# Substitutions in an antibody Fv against NPr

The target was the phosphocarrier protein NPr from Proteus mirabilis.

Target sequence: MTQYRRVAIKNRLGMHARPAMKLFDLVNTFQSTVTLRNHEGVEAQADSVIAMLMLDSEQGSHIDIEASGCDEKEAIDAIIALFESGFDED

Starting Fv, numbered sequentially along each chain: VH: QITLKESGPTLVKPTQTLTLTCTVSGFSLSKTHVNWIRQPPGKALEWLGVIAKRGYTLYNAAFMSRLTITKDNSKNQVVLTMNNMDPVDTATYYCARLEKQGGRLMLDYWGQGTLVTVSS VL: DIQMTQSPSSLSASVGDRVTITCKASQDIRKRLAWYQQKPGKAPKLLIYDADILHTGVPDRFSGSGYGTDFTFTISSLQPEDIATYFCQQERGSTFTFGQGTKLEIK

In silico complex, binder last:
Amino acid sequence: MTQYRRVAIKNRLGMHARPAMKLFDLVNTFQSTVTLRNHEGVEAQADSVIAMLMLDSEQGSHIDIEASGCDEKEAIDAIIALFESGFDED
Amino acid sequence: QITLKESGPTLVKPTQTLTLTCTVSGFSLSKTHVNWIRQPPGKALEWLGVIAKRGYTLYNAAFMSRLTITKDNSKNQVVLTMNNMDPVDTATYYCARLEKQGGRLMLDYWGQGTLVTVSS
Amino acid sequence: DIQMTQSPSSLSASVGDRVTITCKASQDIRKRLAWYQQKPGKAPKLLIYDADILHTGVPDRFSGSGYGTDFTFTISSLQPEDIATYFCQQERGSTFTFGQGTKLEIK
């Protein structure tokens, strides 16, 4: 029905413009709606790069991820992999 | 009282670099996000970019090759630098605060704007 | 970028009239839309966010509605102080984009 996962931010620079753009591009390949929530409870839709930047999340903090839609499992698995790669930085 | 005020030159020659300063009061730059937006005469507003509270920046792709936004929290200043100005860059330039309410983004306070004319 | 097309570009109405302004987005933006008022020589003022939520302190004669690509801004009973330019703004994607504005005059 809806997929929920928690991840840690691994890359040194945190959720700056490049990670936010990568996540936006990835989410755009899926039909599912994706919402992120940072450790302070601030929410951002993954279809807004500006909103994701404003999560202002640094290395080591957690992000809660919610994916809902016809491809929600594929979407959340791909998003987790992107976070676990540290957005291919460092 | 929350205020933002743009200052800088009002006339710039083509190819020169524009530097504008947004001075803020009534809130902390270390806790908020500030945007630059411009309005060419008779045209729609154009978003240029944002600097987040922690210093992360995001620029409009159309301007990112010429655009830099920086800030100094202790001076309450956000600075826009835009290289290689052209007459089409003539516009009123605004800085504006970006806040969140209920998970939604809002440009809730704007400066009065400053008109920059690019002309030989 | 998502383009915002606003109509009409200008309009005149009498005090007490119902005024309606529309914005169309080139792509689905769900409810990610705000409305602003800008009086001549003044900073823009936020009126409505999330398509239909009034910002703090905004009179209830202002309202908004819409979802997806078609959005409406309404003044239920026009007042003399409502002379301004009104514009919409979307927040979906990688940029904010704005409608070109509607200049409202009172006859």

All the structures and outcomes here were computed predictions, unchecked by experiment.

## Round 1: light-chain Arg92Lys

With Arg92Lys, predicted affinity stayed about where it was. Lysine, like arginine, reached from CDR-L3 to form a salt bridge with target Asp47, so either positive side chain seemed to serve. The template, meaning the best design so far, remained the starting Fv.

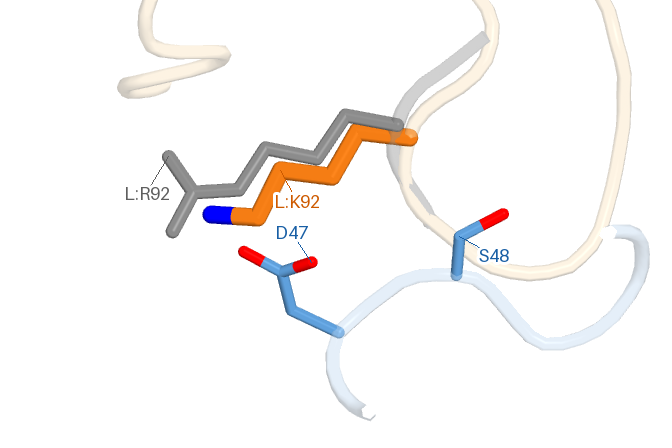
Light-chain Arg92Lys near target Asp47 and Ser48, with the old side chain gray, the new one orange and the target residues blue. Throughout, dashed lines are the polar contacts of just the one model drawn; a bond that most other predictions lack is treated as absent in the text.

## Round 2: heavy-chain His33Trp and Lys53Gln, light-chain Arg30Gln

Predicted binding after these substitutions was reduced, and the template stood. Tryptophan touched target Leu53 as well as Met54, and heavy-chain Gln53 hydrogen-bonded to target Asp56, but light-chain position 30 lost its salt bridge to target Asp47. Removing two positive charges beside acidic residues may have been costly.

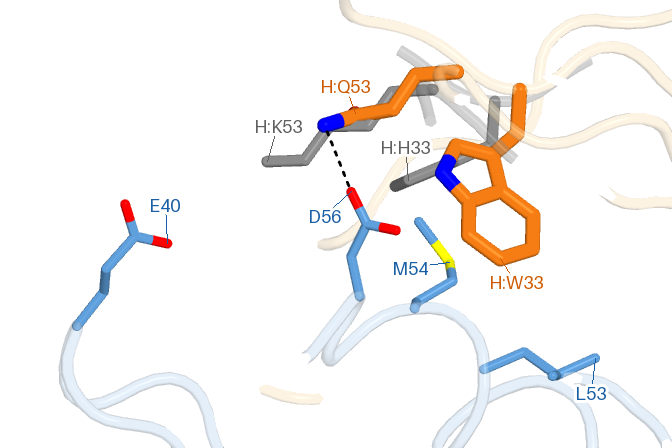
Heavy-chain His33Trp and Lys53Gln near target Glu40, Leu53, Met54 and Asp56.

## Round 3: light-chain Arg92Asn

The predicted affinity conferred by Arg92Asn roughly equalled that of the template, which was retained. A hydrogen bond replaced the salt bridge to target Asp47. Charge here looked dispensable, perhaps because light-chain Arg30 and Arg32 also paired with that aspartate.

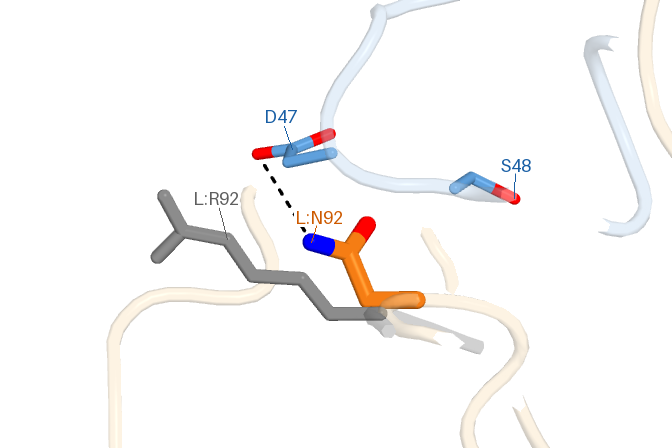
Light-chain Arg92Asn near target Asp47 and Ser48.

## Round 4: heavy-chain Thr57Val

With Thr57Val, modelled affinity held about level, and threonine stayed. Both side chains only grazed target Ala17 and Leu53, so exchanging a hydroxyl for a methyl presumably mattered little.

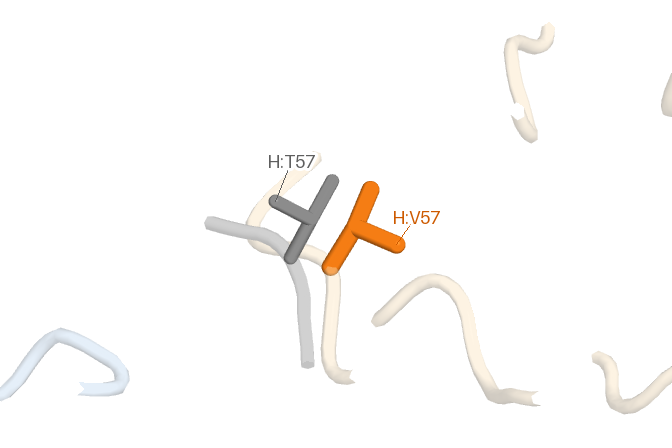
Heavy-chain Thr57Val, with no target residue close enough to draw.

## Round 5: heavy-chain Val50Ile, Leu58Trp and Leu105Glu

Computed binding after this trio was essentially unchanged, and none was kept. Position 50 remained peripheral. Tryptophan added target Ala17 and Met21 to leucine's contacts, while glutamate let go of target Ile50. A gain and a loss on this hydrophobic surface may have cancelled.

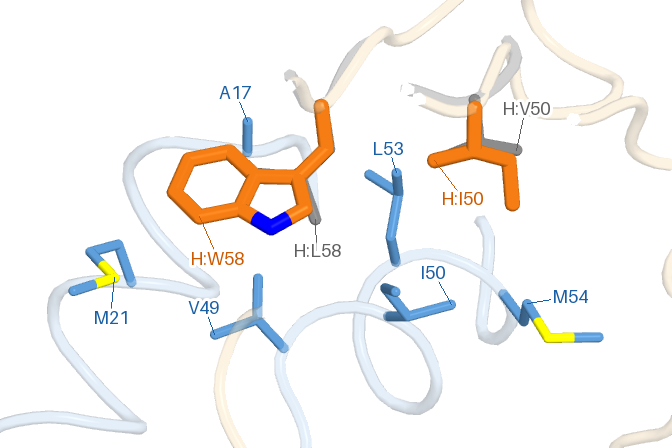
Heavy-chain Leu58Trp and Val50Ile near target Ala17, Met21, Val49, Ile50 and Leu53.

## Round 6: heavy-chain Lys53Tyr, light-chain Arg32Thr and Ser94Phe

This set about matched the template in expected affinity and was left behind. The binder shifted on the target, with tyrosine meeting target Asn38, Glu40 and Val42 instead of Asp56. Threonine lost the salt bridge to target Asp47, and phenylalanine, like serine, lay against target Met21 and Val49.

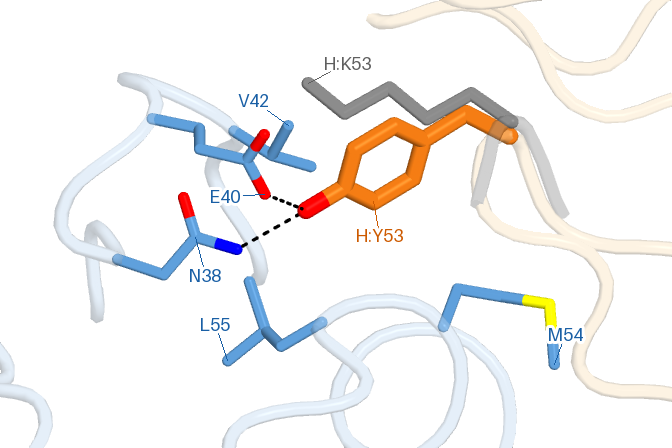
Heavy-chain Lys53Tyr near target Asn38, Glu40 and Val42, with the old binder laid onto the new pose.

## Round 7: light-chain Arg32Tyr

With Arg32Tyr, predicted affinity hardly moved, so the template stood. Tyrosine gave up the salt bridge to target Asp47 but rested against it and hydrogen-bonded to target Gln45, apparently an even trade.

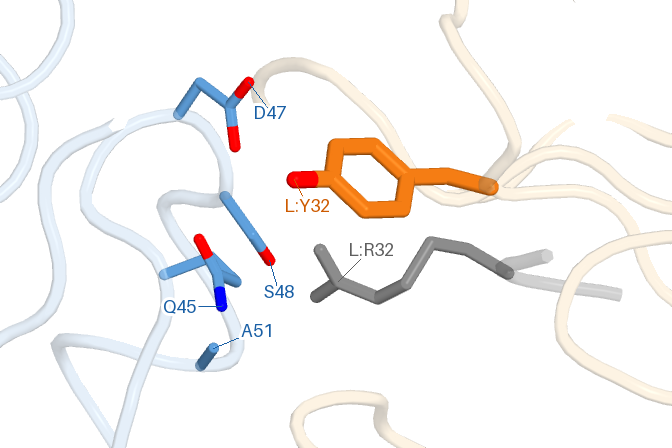
Light-chain Arg32Tyr near target Gln45 and Asp47.

## Round 8: heavy-chain Arg54Asn, light-chain Arg32Tyr and Arg92Lys

Modelled binding after this combination was weaker, and it was discarded. Asparagine hydrogen-bonded to target Asp56 but lost arginine's salt bridge to target Glu58. Tyrosine met target Gln45, and lysine paired with target Asp47. Each light-chain substitution had been neutral alone, but we could not separate asparagine's effect from that of combining them.

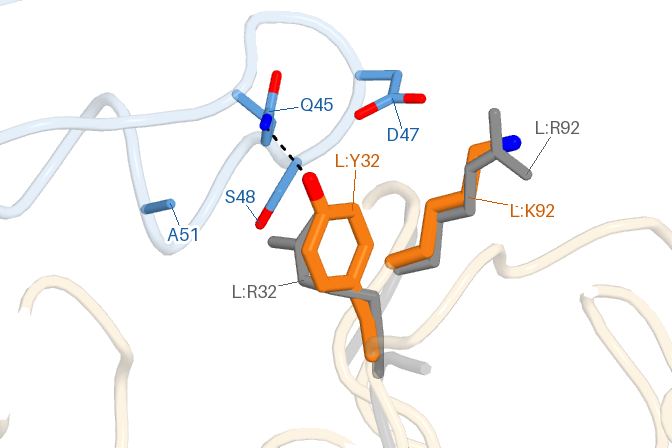
Light-chain Arg32Tyr and Arg92Lys near target Gln45, Asp47 and Ser48.

## Round 9: heavy-chain Arg54His, light-chain Arg30Ser and Ser94Met

The computed affinity conferred by these three trailed that of the template, which stayed. Methionine added a contact with target Phe24, but the two arginines took with them their salt bridges to target Glu58 and Asp47. Losing both plausibly outweighed the extra packing.

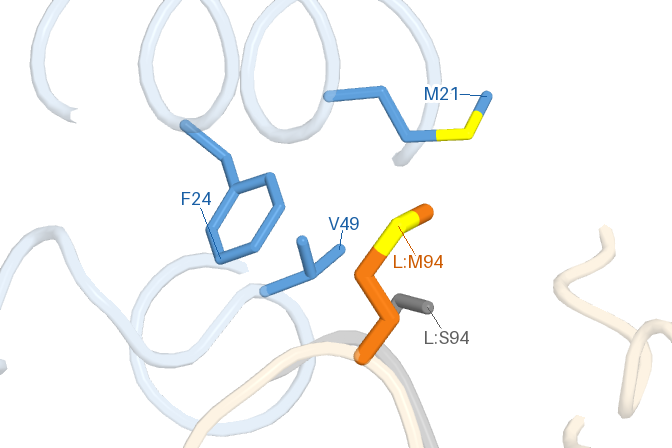
Light-chain Ser94Met near target Met21, Phe24 and Val49.

## Round 10: heavy-chain Ala52Val and Lys53Arg, light-chain Thr95Gly

With these substitutions, predicted affinity rose sharply, and all three entered the template. Alanine had scarcely reached the target, whereas valine settled against target Leu53 and Met54. Lysine had merely leaned on target Asp56, whereas arginine, with its broad guanidinium group, formed salt bridges to both Glu40 and Asp56. Light-chain position 95 stayed marginal to target Ile50. The contacts suggested a gain from CDR-H2, although no substitution was tested alone.

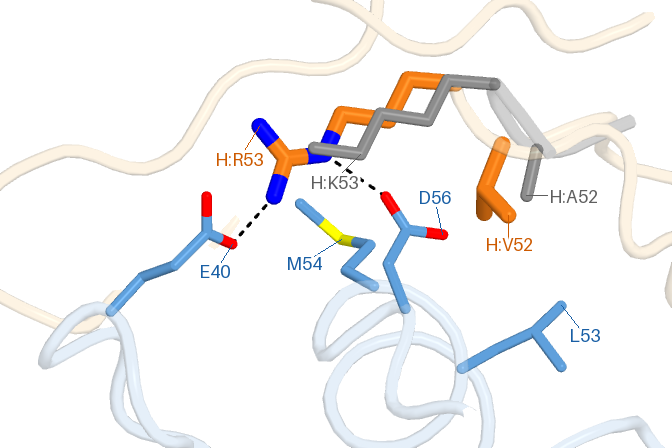
Heavy-chain Lys53Arg and Ala52Val near target Glu40, Leu53, Met54 and Asp56.

## Round 11: heavy-chain Lys100Phe, light-chain Gly93Leu and Ser94Glu

Expected binding after this set was greatly reduced, and it was dropped. Phenylalanine traded a hydrogen bond to the backbone of target Glu43 for hydrophobic contacts. Leucine kept glycine's backbone bond to target Val49 but lost the one to Asp47. Glutamate gained packing yet sat near the like charge of target Asp25. Any of the three could have contributed.

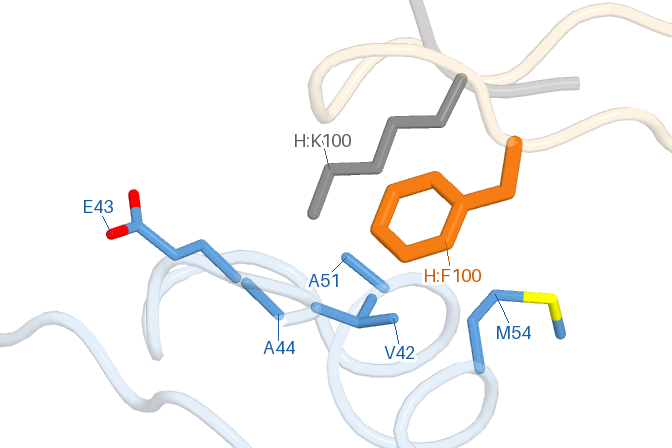
Heavy-chain Lys100Phe near target Val42, Glu43, Ala51 and Met54.

## Round 12: heavy-chain Tyr56Asn

The predicted affinity conferred by Tyr56Asn slightly exceeded that of the template, and asparagine was carried forward. Tyrosine had hydrogen-bonded to the backbone of target Leu13 and touched Met15, His16, Leu53 and Asp56. Asparagine retained only the His16 contact, so the contacts did not explain this small gain.

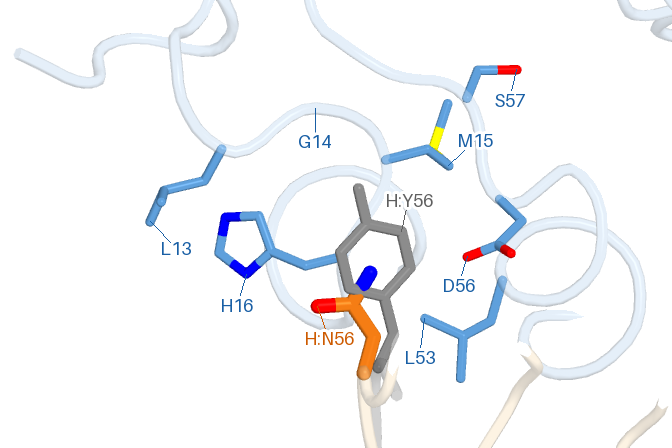
Heavy-chain Tyr56Asn near target Leu13, Met15, His16, Leu53 and Asp56.

## Round 13: light-chain Gly93Lys

With Gly93Lys, modelled affinity fell, and glycine stayed. Lysine reached target Phe24, but both backbone hydrogen bonds, to target Asp47 and Val49, disappeared, as did the one from light-chain Glu91 to target Ser48. As in round 11, a side chain here came with poorer backbone pairing, suggesting that the loop relied on glycine's small size or flexibility.

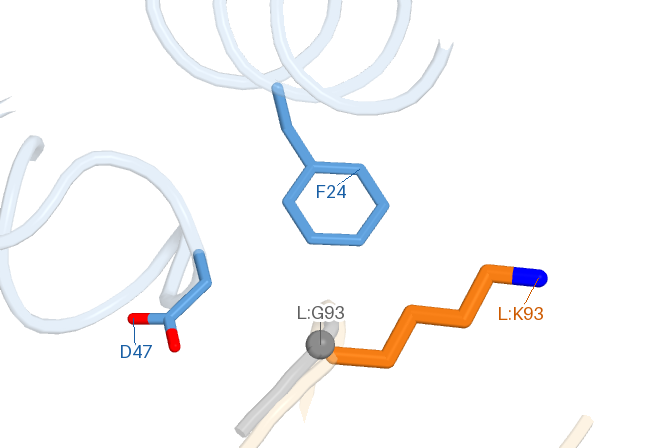
Light-chain Gly93Lys near target Phe24 and Asp47.

## Round 14: heavy-chain Val52Ile, Arg53Asn and Leu98Ile

Computed binding after these substitutions was reduced, leaving the template intact. Both isoleucines preserved the existing hydrophobic contacts around target Met54. The short, neutral asparagine lost the salt bridges to target Glu40 and Asp56, a likely cause, though not an isolated one.

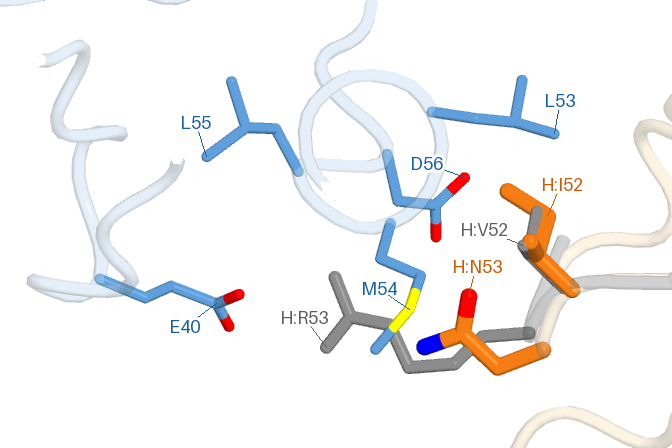
Heavy-chain Val52Ile and Arg53Asn near target Glu40, Leu53, Met54 and Asp56.

## Round 15: heavy-chain Arg54Asn

The expected affinity conferred by Arg54Asn about equalled the template's, and arginine stayed. Asparagine lost the salt bridge to target Glu58 but still hydrogen-bonded to target Asp56. That bridge seemed dispensable on this template, a warning against blaming round 8 on asparagine alone.

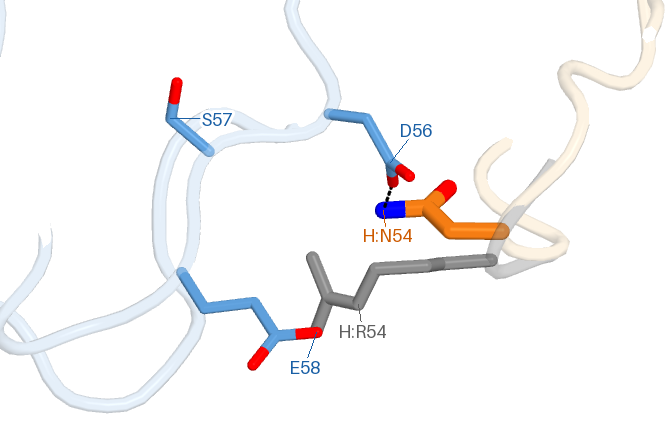
Heavy-chain Arg54Asn near target Asp56, Ser57 and Glu58.

## Round 16: heavy-chain His33Tyr and Leu58Phe, light-chain Glu91Trp

With these three aromatics, predicted affinity fell, and none was adopted. Tyrosine added hydrogen bonds to target Met54 and Asp56, phenylalanine reached target Met21 and Leu53, and tryptophan lay against target Ser48. Meanwhile, heavy-chain Val52 lost target Met54, and heavy-chain Arg54 lost target Asp56. The added bulk may have displaced useful neighbours.

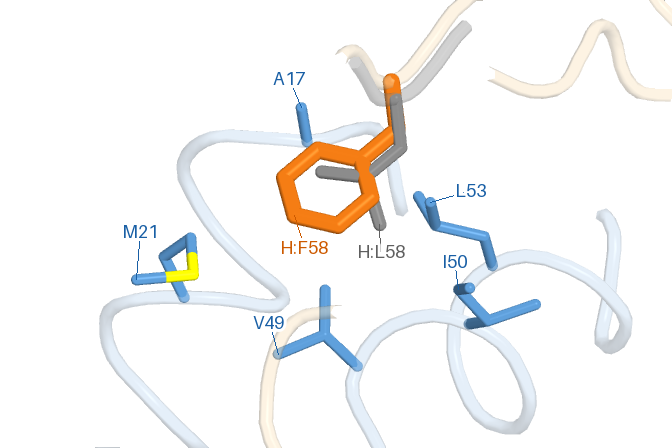
Heavy-chain Leu58Phe near target Met21, Val49, Ile50 and Leu53.

## Round 17: heavy-chain Leu98Trp

Modelled binding after Leu98Trp was far weaker, so leucine stayed. Both residues touched target Met54, but with tryptophan, heavy-chain Lys100 lost its bond to target Glu43, Leu105 its contact with target Ala51, and Arg54 its bridge to target Glu58. Despite new contacts elsewhere, the large indole probably crowded a space suited to leucine.

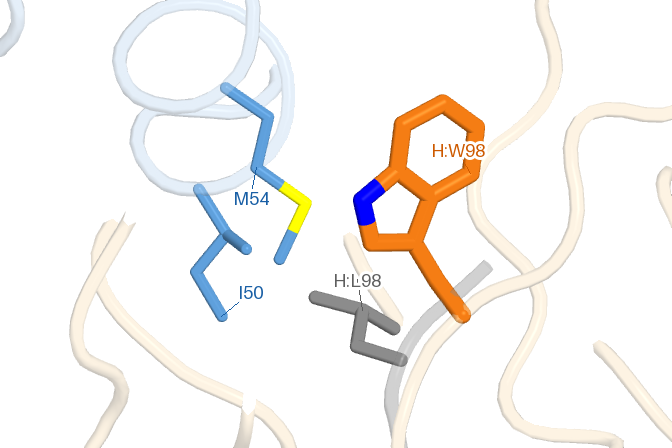
Heavy-chain Leu98Trp near target Ile50 and Met54.

## Round 18: light-chain Arg32Tyr, Arg92Lys and Ser94Thr

The predicted affinity conferred by this trio exceeded that of the template, and all three were carried forward. Tyrosine touched target Gln45 and lysine touched target Asp47, with neither retaining a salt bridge. On this template serine had met only target Met21, while threonine, with its extra methyl, also reached Phe24 and Val49. That packing may have helped, but threonine was never tested alone.

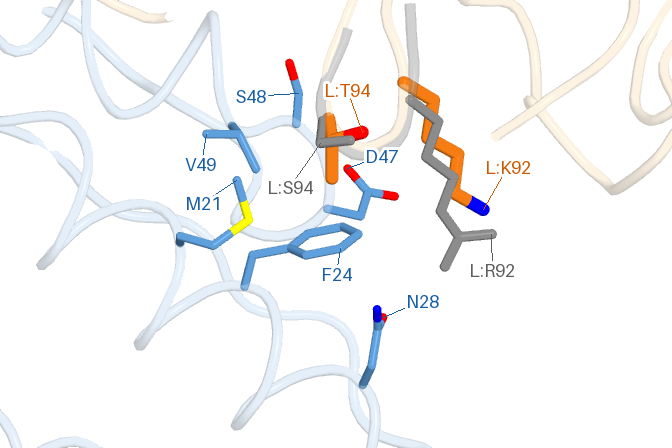
Light-chain Ser94Thr and Arg92Lys near target Met21, Phe24, Asp47 and Val49.

## Round 19: light-chain Lys92Tyr

With Lys92Tyr, computed affinity fell, and lysine stayed. Tyrosine still touched target Asp47, reached Phe24 and hydrogen-bonded to Asn28, but heavy-chain Leu105 lost target Ile50. Since uncharged asparagine had been tolerated earlier, bulk seemed a likelier cause than lost charge.

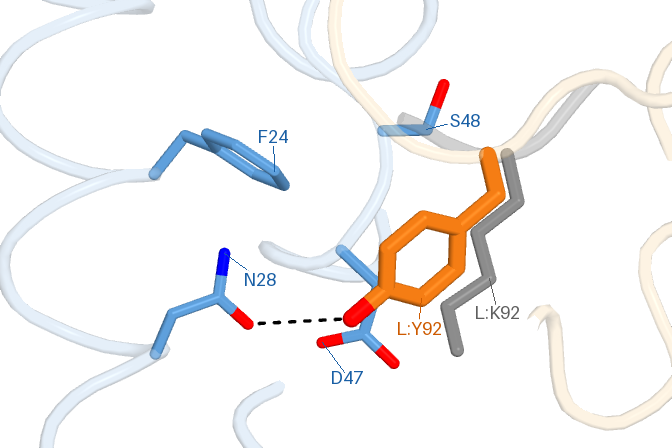
Light-chain Lys92Tyr near target Phe24, Asn28 and Asp47.

## What the predictions favored

The best design came from round 18. It carried heavy-chain Ala52Val, Lys53Arg and Tyr56Asn with light-chain Arg32Tyr, Arg92Lys, Ser94Thr and Thr95Gly. It was predicted to bind far better than the start, and its interface was modelled with confidence.

Final sequence: VH: QITLKESGPTLVKPTQTLTLTCTVSGFSLSKTHVNWIRQPPGKALEWLGVIVRRGNTLYNAAFMSRLTITKDNSKNQVVLTMNNMDPVDTATYYCARLEKQGGRLMLDYWGQGTLVTVSS VL: DIQMTQSPSSLSASVGDRVTITCKASQDIRKYLAWYQQKPGKAPKLLIYDADILHTGVPDRFSGSGYGTDFTFTISSLQPEDIATYFCQQEKGTGFTFGQGTKLEIK

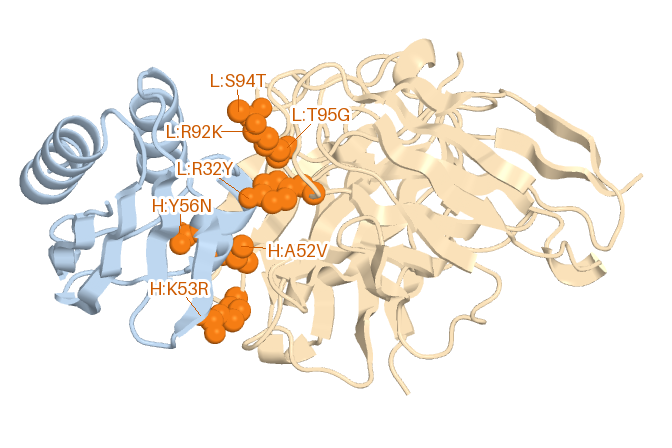
The whole final complex, with the target pale blue, the binder pale orange and side chains that differ from the start as orange spheres.

So what did this target want? Over its hydrophobic stretch of Val49, Ile50, Ala51, Leu53 and Met54, the predictions favored moderately sized aliphatic side chains: heavy-chain Val52, Leu58, Leu98 and Leu105. Heavy-chain His33 and Trp47 and light-chain Phe96 completed that cover, although the last two were never varied.

Around that stretch, they favored selected positive charges, notably heavy-chain Arg53 facing target Glu40 and Asp56, and light-chain Arg30 facing target Asp47. Both inferences rested on grouped substitutions. The salt bridges from heavy-chain position 54 and light-chain positions 32 and 92 were individually replaceable, and heavy-chain position 56 slightly preferred asparagine to tyrosine.

In CDR-L3, they favored light-chain Gly93 for backbone pairing with target Asp47 and Val49, and, in combination with Tyr32 and Lys92, a small uncharged Thr94 against target Met21, Phe24 and Val49.

They disfavored tryptophan at heavy-chain position 98, tyrosine at light-chain position 92, replacement of light-chain Gly93 and, less certainly, an acid near target Asp25. Extra contacts from bulky side chains repeatedly failed to raise predicted affinity when existing contacts were lost in exchange.